The target is a cytochrome c, a member of the family of heme-bearing electron carriers, from a Trueperaceae bacterium. The sequence used here may represent just one domain of the protein.

Target sequence: MRLVVERGVDLAIAPPAEPVPDEPGVMVAEVDGAAVYTAQCAACHQANGAGIPSAFPPLAGHVGDLYAADTEYLVDVMLYGLQGQIVVAGVSYNGLMPAFGQLSDDEIAAVLNHVLSAWGDADELGDAFVPYAPEDVAEQRGLGLTASDVLQARNALDLD

The binder is a 63-residue minibinder that presents two helices joined by a short loop.

Starting binder sequence: SKKEEYAREIRELIEKILDFQEKMLEKADKATPAEMPELQKIIMAFMKEIGPKYDELEEKVKQ

The site is made mostly of target loops, around I52 to F56, Q83, and N94 to F100, with a helical stretch contributing Q40, A43 and C44. At the start, the binder's first helix lies along target I52, A55 and F56 and reaches toward Q83. Its second helix runs from target L96 and P98, past C44, to Q46.

All structures here are predicted, and every effect on binding is judged from how those modelled complexes rank, with nothing measured. Each mutant is compared with the parent, meaning the best design up to that point.

## Mutant 1: E9Q

Binder E9, in the first helix, has no consistent contact with the target. With E9Q the design ranks about the same, so the parent stays. The glutamine does not reach the target either, and a charge this far from the interface seems to matter little.

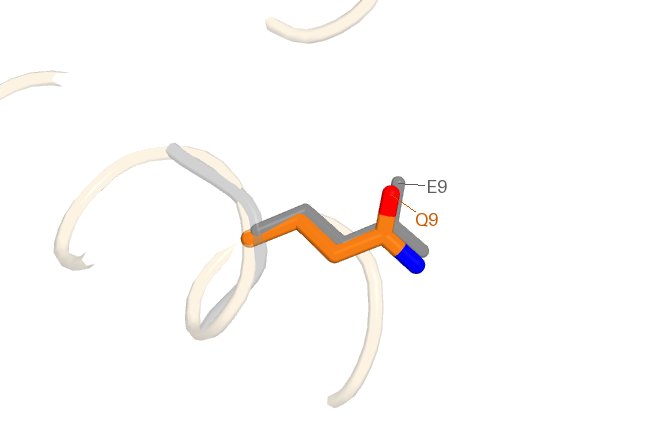
E9Q, with no target residue near enough to draw; close-ups show the old side chain in gray, the new one in orange and target residues in blue. Each close-up shows one of several predicted models, with close polar atoms joined by dashes; some don't hold up in repeat predictions, and the text doesn't count them.

## Mutant 2: L25F

Binder L25, late in the first helix, rests against target Q83, N94 and G95. The L25F mutant ranks worse and is dropped. The ring touches Q83 and G84 but leaves N94 and G95, and binder I17 loses target A55. The bulkier side chain probably nudges the helix, with effects felt two turns away.

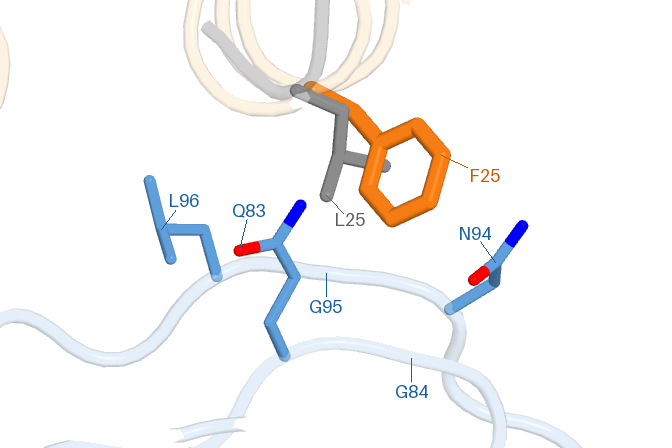
L25F beside target Q83, G84, N94, G95 and L96.

## Mutant 3: I17W+M44L

Binder I17 sits against target I52, A55 and F56, while M44, on the second helix, meets target Q40 and F100. I17W+M44L ranks far worse and is discarded. The prediction cannot place this binder reliably, so there are no new contacts to read. Tryptophan may be too large for the spot isoleucine fills, but the leucine could be just as responsible.

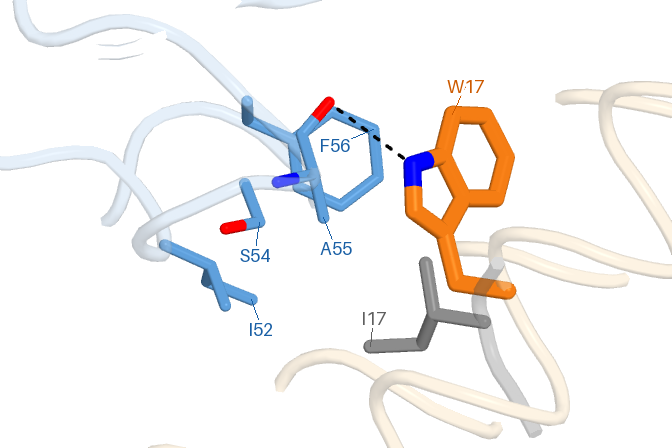
I17W with target I52, S54, A55 and F56.

## Mutant 4: L39K

Binder L39, in the second helix, only grazes target L96. L39K ranks better and becomes the parent. The lysine now lies against L96, and binder M36 gains target L96 and A99. Binder Q40 trades its hydrogen bond to the target's A99 backbone for one to Q102.

Lysine's long hydrocarbon stem can cover a leucine while its charged tip stays in water. The target is also acidic overall, so the positive charge may help.

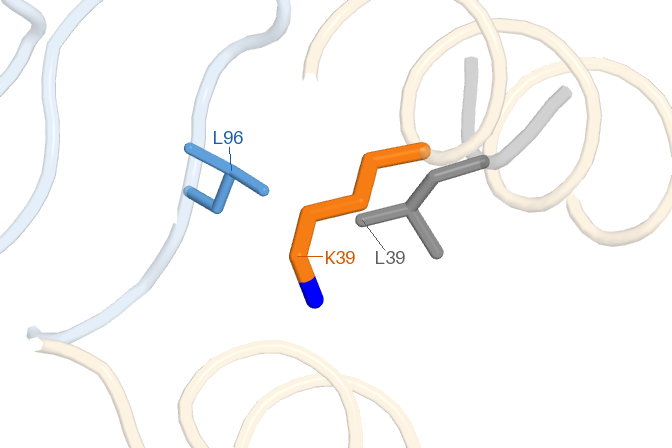
L39K next to target L96.

## Mutant 5: M24K

Binder M24, in the first helix, is likewise in marginal contact with target L96. The M24K mutant ranks better, and the replacement is carried forward alongside K39. The lysine has no lasting contact with the target. Meanwhile binder L25 loses target N94 and G95, and binder Y54 loses P53. These contacts do not explain the gain, though a more favorable overall charge is one possibility.

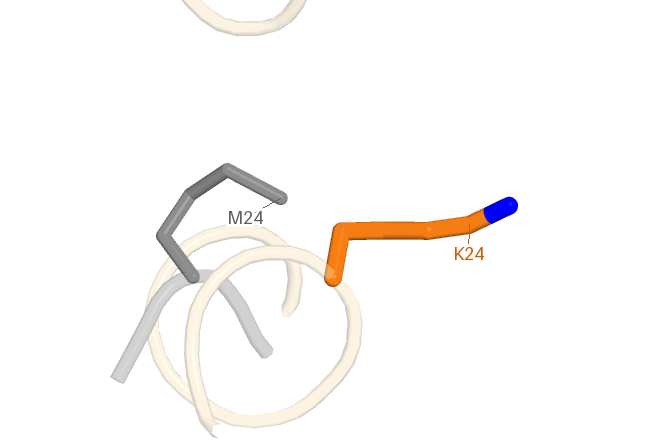
M24K, with the old binder superimposed on the new pose and no target residue near enough to draw.

## Mutant 6: I43V

Binder I43, in the second helix, bridges target L96 and P98. Shortening it with I43V leaves the ranking essentially unchanged, and the parent keeps isoleucine. Valine retains P98 but no longer reaches L96. That contact appears dispensable here, perhaps because binder M36 and K39 also cover L96.

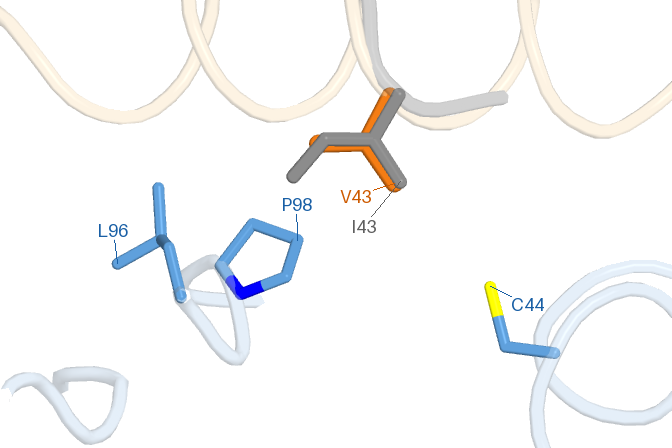
I43V among target C44, L96 and P98.

## Mutant 7: K30W+I43F

Binder K30, in the connecting loop, brushes target Q83, and I43 again starts against L96 and P98. Together, K30W+I43F rank far worse, and neither is kept. The tryptophan lies on target Q83 and L96, the phenylalanine meets F56 and P98, and the backbone of binder K27 gains a hydrogen bond to Q83.

Against that, binder I17 loses target A55, Q21 loses its hydrogen bond to the A55 backbone, and K39 loses L96. The added bulk seems to disturb the existing fit, although this pair alone cannot say which ring is responsible.

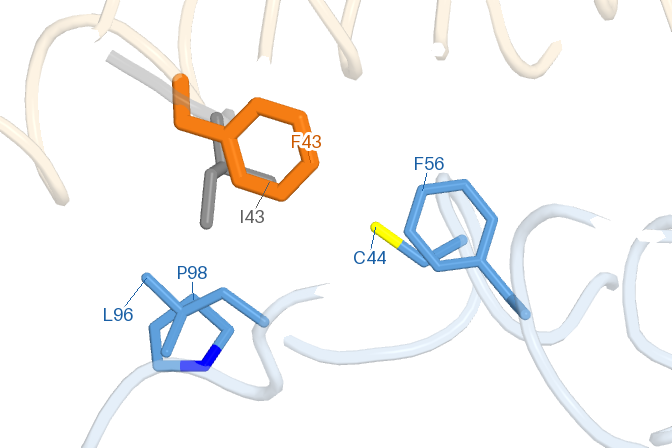
I43F from the double mutant, with target C44, F56, L96 and P98.

## Mutant 8: I14F+M47I

Binder I14 touches target I52, and M47 reaches from the second helix to target A43, C44 and F56. The ranking for I14F+M47I is far worse, so the parent stands. No trustworthy arrangement of the complex emerges. A branched isoleucine may lack methionine's reach and flexibility, or the ring may crowd I52, but the two effects cannot be separated.

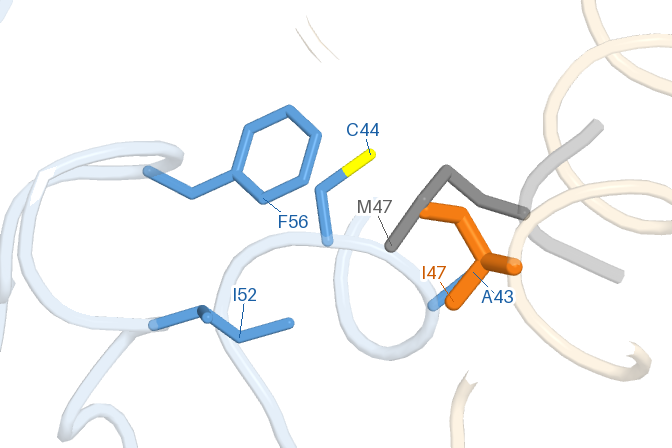
M47I with target A43, C44, I52 and F56.

## Mutant 9: I43F

Here I43F is made alone, replacing the isoleucine that spans target L96 and P98. It ranks far worse and is rejected. The ring extends to target C44 and F56 while keeping P98. Binder Q21 again loses its hydrogen bond to the target's A55 backbone, and M36 comes away from P98 and A99.

This replacement is therefore enough for a large drop without K30W. Since valine is tolerated, the likely limit is size, with the ring wedging the binder out of its seat.

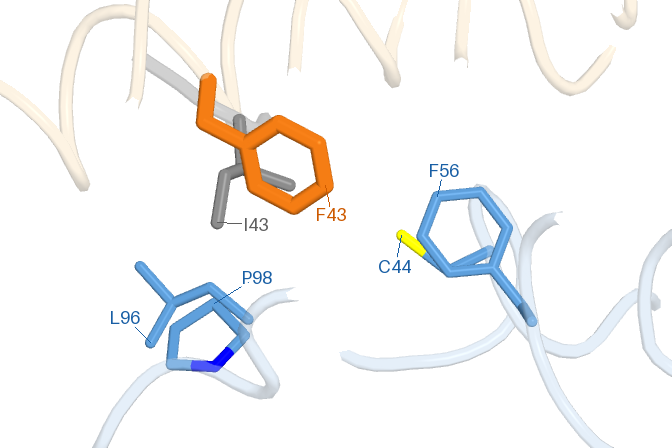
I43F on its own, with target C44, F56, L96 and P98.

## Mutant 10: M36K

Binder M36, early in the second helix, covers target L96, P98 and A99. M36K ranks worse, and methionine stays. The lysine holds no regular contact with the target, and new hydrogen bonds from binder D29 to target Q83 and from binder Q40 to target Q40 do not compensate. This nonpolar patch presumably suits a side chain that can be buried to its tip, which is costly for lysine.

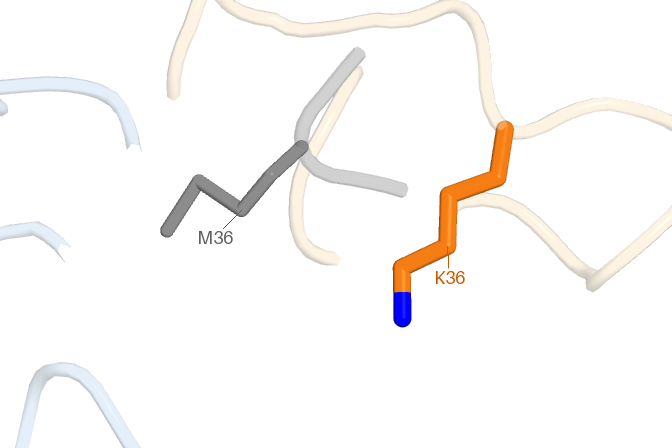
M36K, with the old binder overlaid on the new pose and no target residue close enough to show.

## Mutant 11: L25I+Y54L

In the current parent, binder L25 just skims target L96, while Y54, late in the second helix, lies against target Q46 and I52. L25I+Y54L ranks worse and is set aside. The isoleucine makes fuller contact with L96, but the leucine keeps only I52. Losing the tyrosine's broad face against Q46 is a plausible cause, although a branched residue at 25 could also carry a cost.

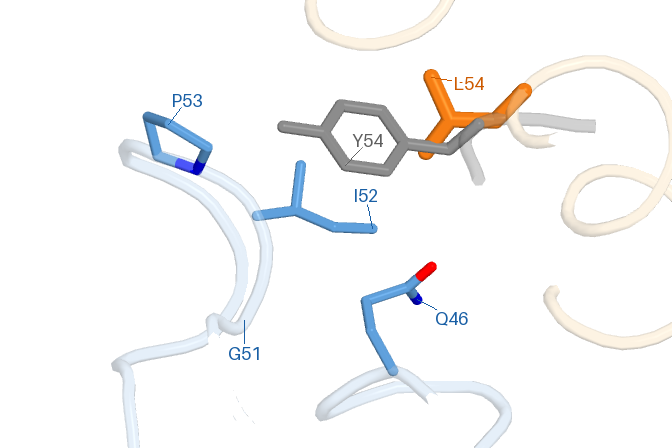
Y54L with target Q46, G51, I52 and P53.

## Mutant 12: D55N

Binder D55 sits at the rim of the interface, in slight contact with target Q46. With D55N the design ranks better, giving a new parent. The asparagine touches Q46 just as lightly, so contacts offer no explanation. The shape is nearly identical, which points to the loss of a negative charge beside an acidic target as the likely benefit.

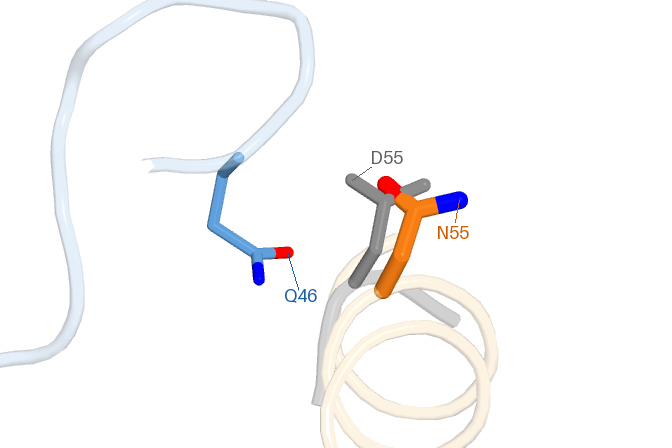
D55N near target Q46.

## Mutant 13: K39D

Binder K39 lies along target L96. Reversing its charge with K39D ranks far worse, and lysine is retained. The aspartate still touches L96, but binder M36 loses that residue, and the backbones of binder D29 and A31 lose their hydrogen bonds to target Q83. Binder Q21 gains target A55, L25 gains Q83, and the two Q40 residues hydrogen-bond, without rescuing the design.

With lysine above leucine and aspartate far below lysine, the position appears to favor a long stem and a positive charge.

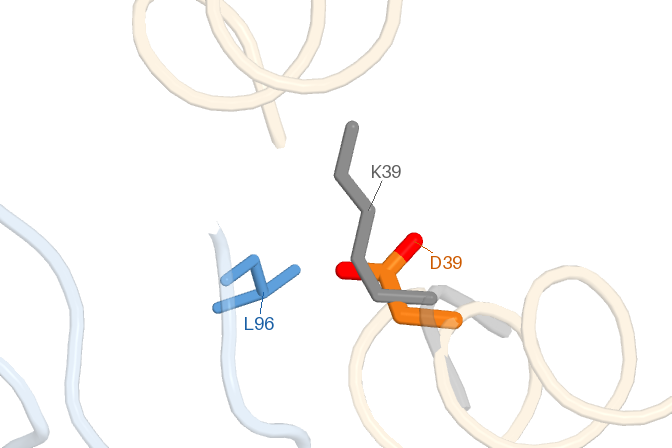
K39D against target L96.

## Mutant 14: N55L

Binder N55 makes only glancing contact with target Q46. N55L ranks level with the parent and is not adopted. The binder backbone at L55 and G51 now hydrogen-bonds to target Q46, to no net advantage. Two quite different neutral side chains fare alike, consistent with the idea that removing aspartate's charge is what counts.

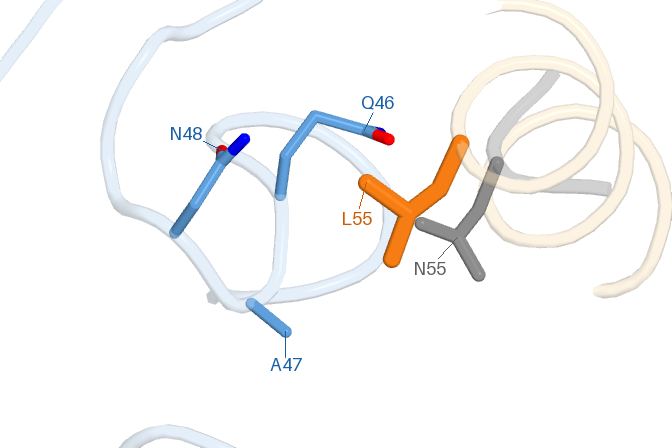
N55L beside target Q46, A47 and N48.

## Mutant 15: P33V

Binder P33, at the start of the second helix, rests on target T146. The P33V mutant ranks far worse, leaving the parent in place. Valine fails to hold the target, the backbone hydrogen bonds from binder D29 and A31 to target Q83 disappear, and binder I43 loses L96. Proline suits the first turn of a helix and restricts the backbone, so it probably sets the shape of the preceding loop as well as touching T146.

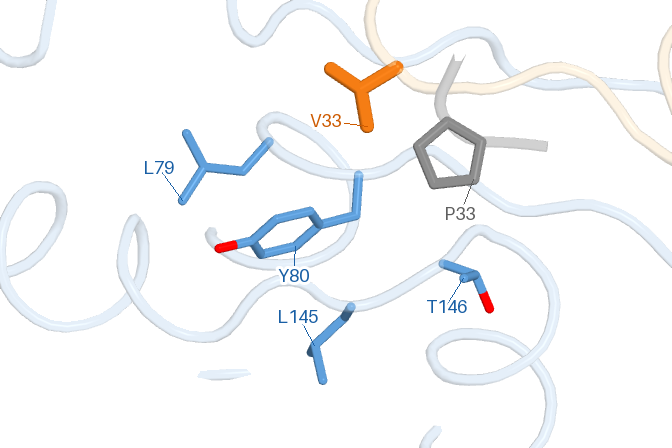
P33V with target L79, Y80, L145 and T146.

## Mutant 16: M36H

M36H replaces the binder methionine that spreads over target L96, P98 and A99. The result ranks worse and is not kept. Histidine retains P98 and A99 and hydrogen-bonds to the A99 backbone, but gives up L96. Binder I43 also loses L96, and the A31 backbone loses its bond to target Q83. As with lysine, a more polar side chain seems a poor substitute for flexible, nonpolar coverage.

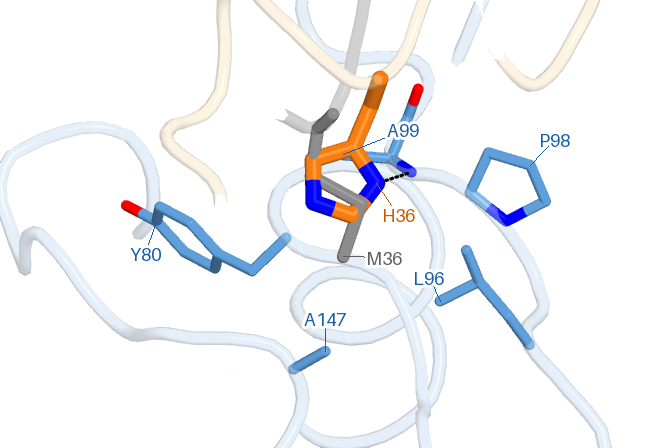
M36H among target Y80, L96, P98, A99 and A147.

## Mutant 17: L18I+N55A

Binder L18, in the first helix, touches target S54 and A55, while binder N55 sits at the edge of target Q46. L18I+N55A ranks better, and both replacements are kept. The isoleucine contacts only S54, the alanine remains marginal to Q46, and binder Q21 gains target G95. The first helix may settle a little differently, or alanine may stabilize the second helix, but neither replacement can be credited alone.

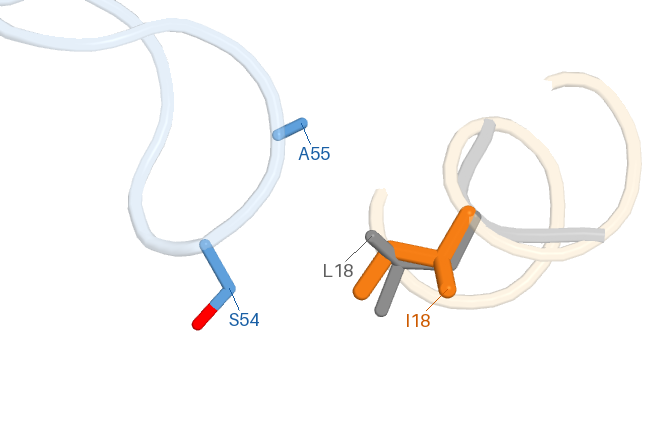
L18I beside target S54 and A55.

That mutant is the best design overall. It carries L18I+M24K+L39K+D55A relative to the start, ranks far better than the starting binder, and has a confidently predicted interface.

Final binder sequence: SKKEEYAREIRELIEKIIDFQEKKLEKADKATPAEMPEKQKIIMAFMKEIGPKYAELEEKVKQ

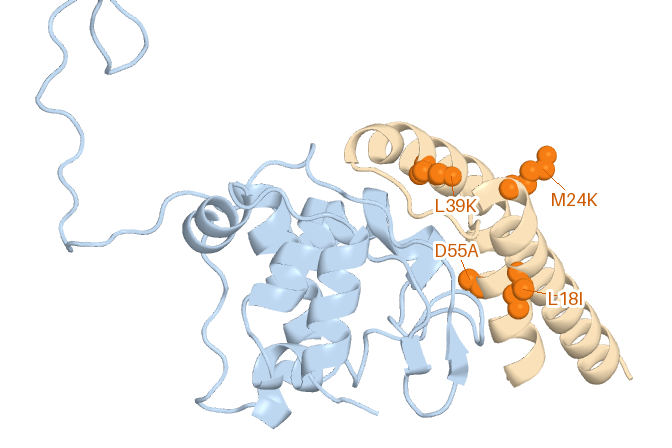
The whole final complex, with the target in pale blue, the binder in pale orange and side chains that differ from the start as orange spheres.

The predictions favor a closely fitted, mostly aliphatic core. Binder I14, I17 and M47 cover the target surface around I52, F56 and C44, with Y54 against Q46 and I52, though these positions were changed only in pairs. Over target L96, P98 and A99, the models prefer a flexible nonpolar methionine at binder 36 and isoleucine or valine at 43.

Hydrogen bonds surround this core in the modelled complex. Binder Q21 and Q40 engage the target backbone at A55 and A99, and the binder's loop backbone holds target Q83, apparently helped by proline at 33. At the rim, the predictions favor lysine at binder 24 and 39 and a neutral residue at 55. They disfavor phenylalanine at 25 or 43, lysine or histidine at 36, aspartate at 39 or 55, and valine in place of the proline.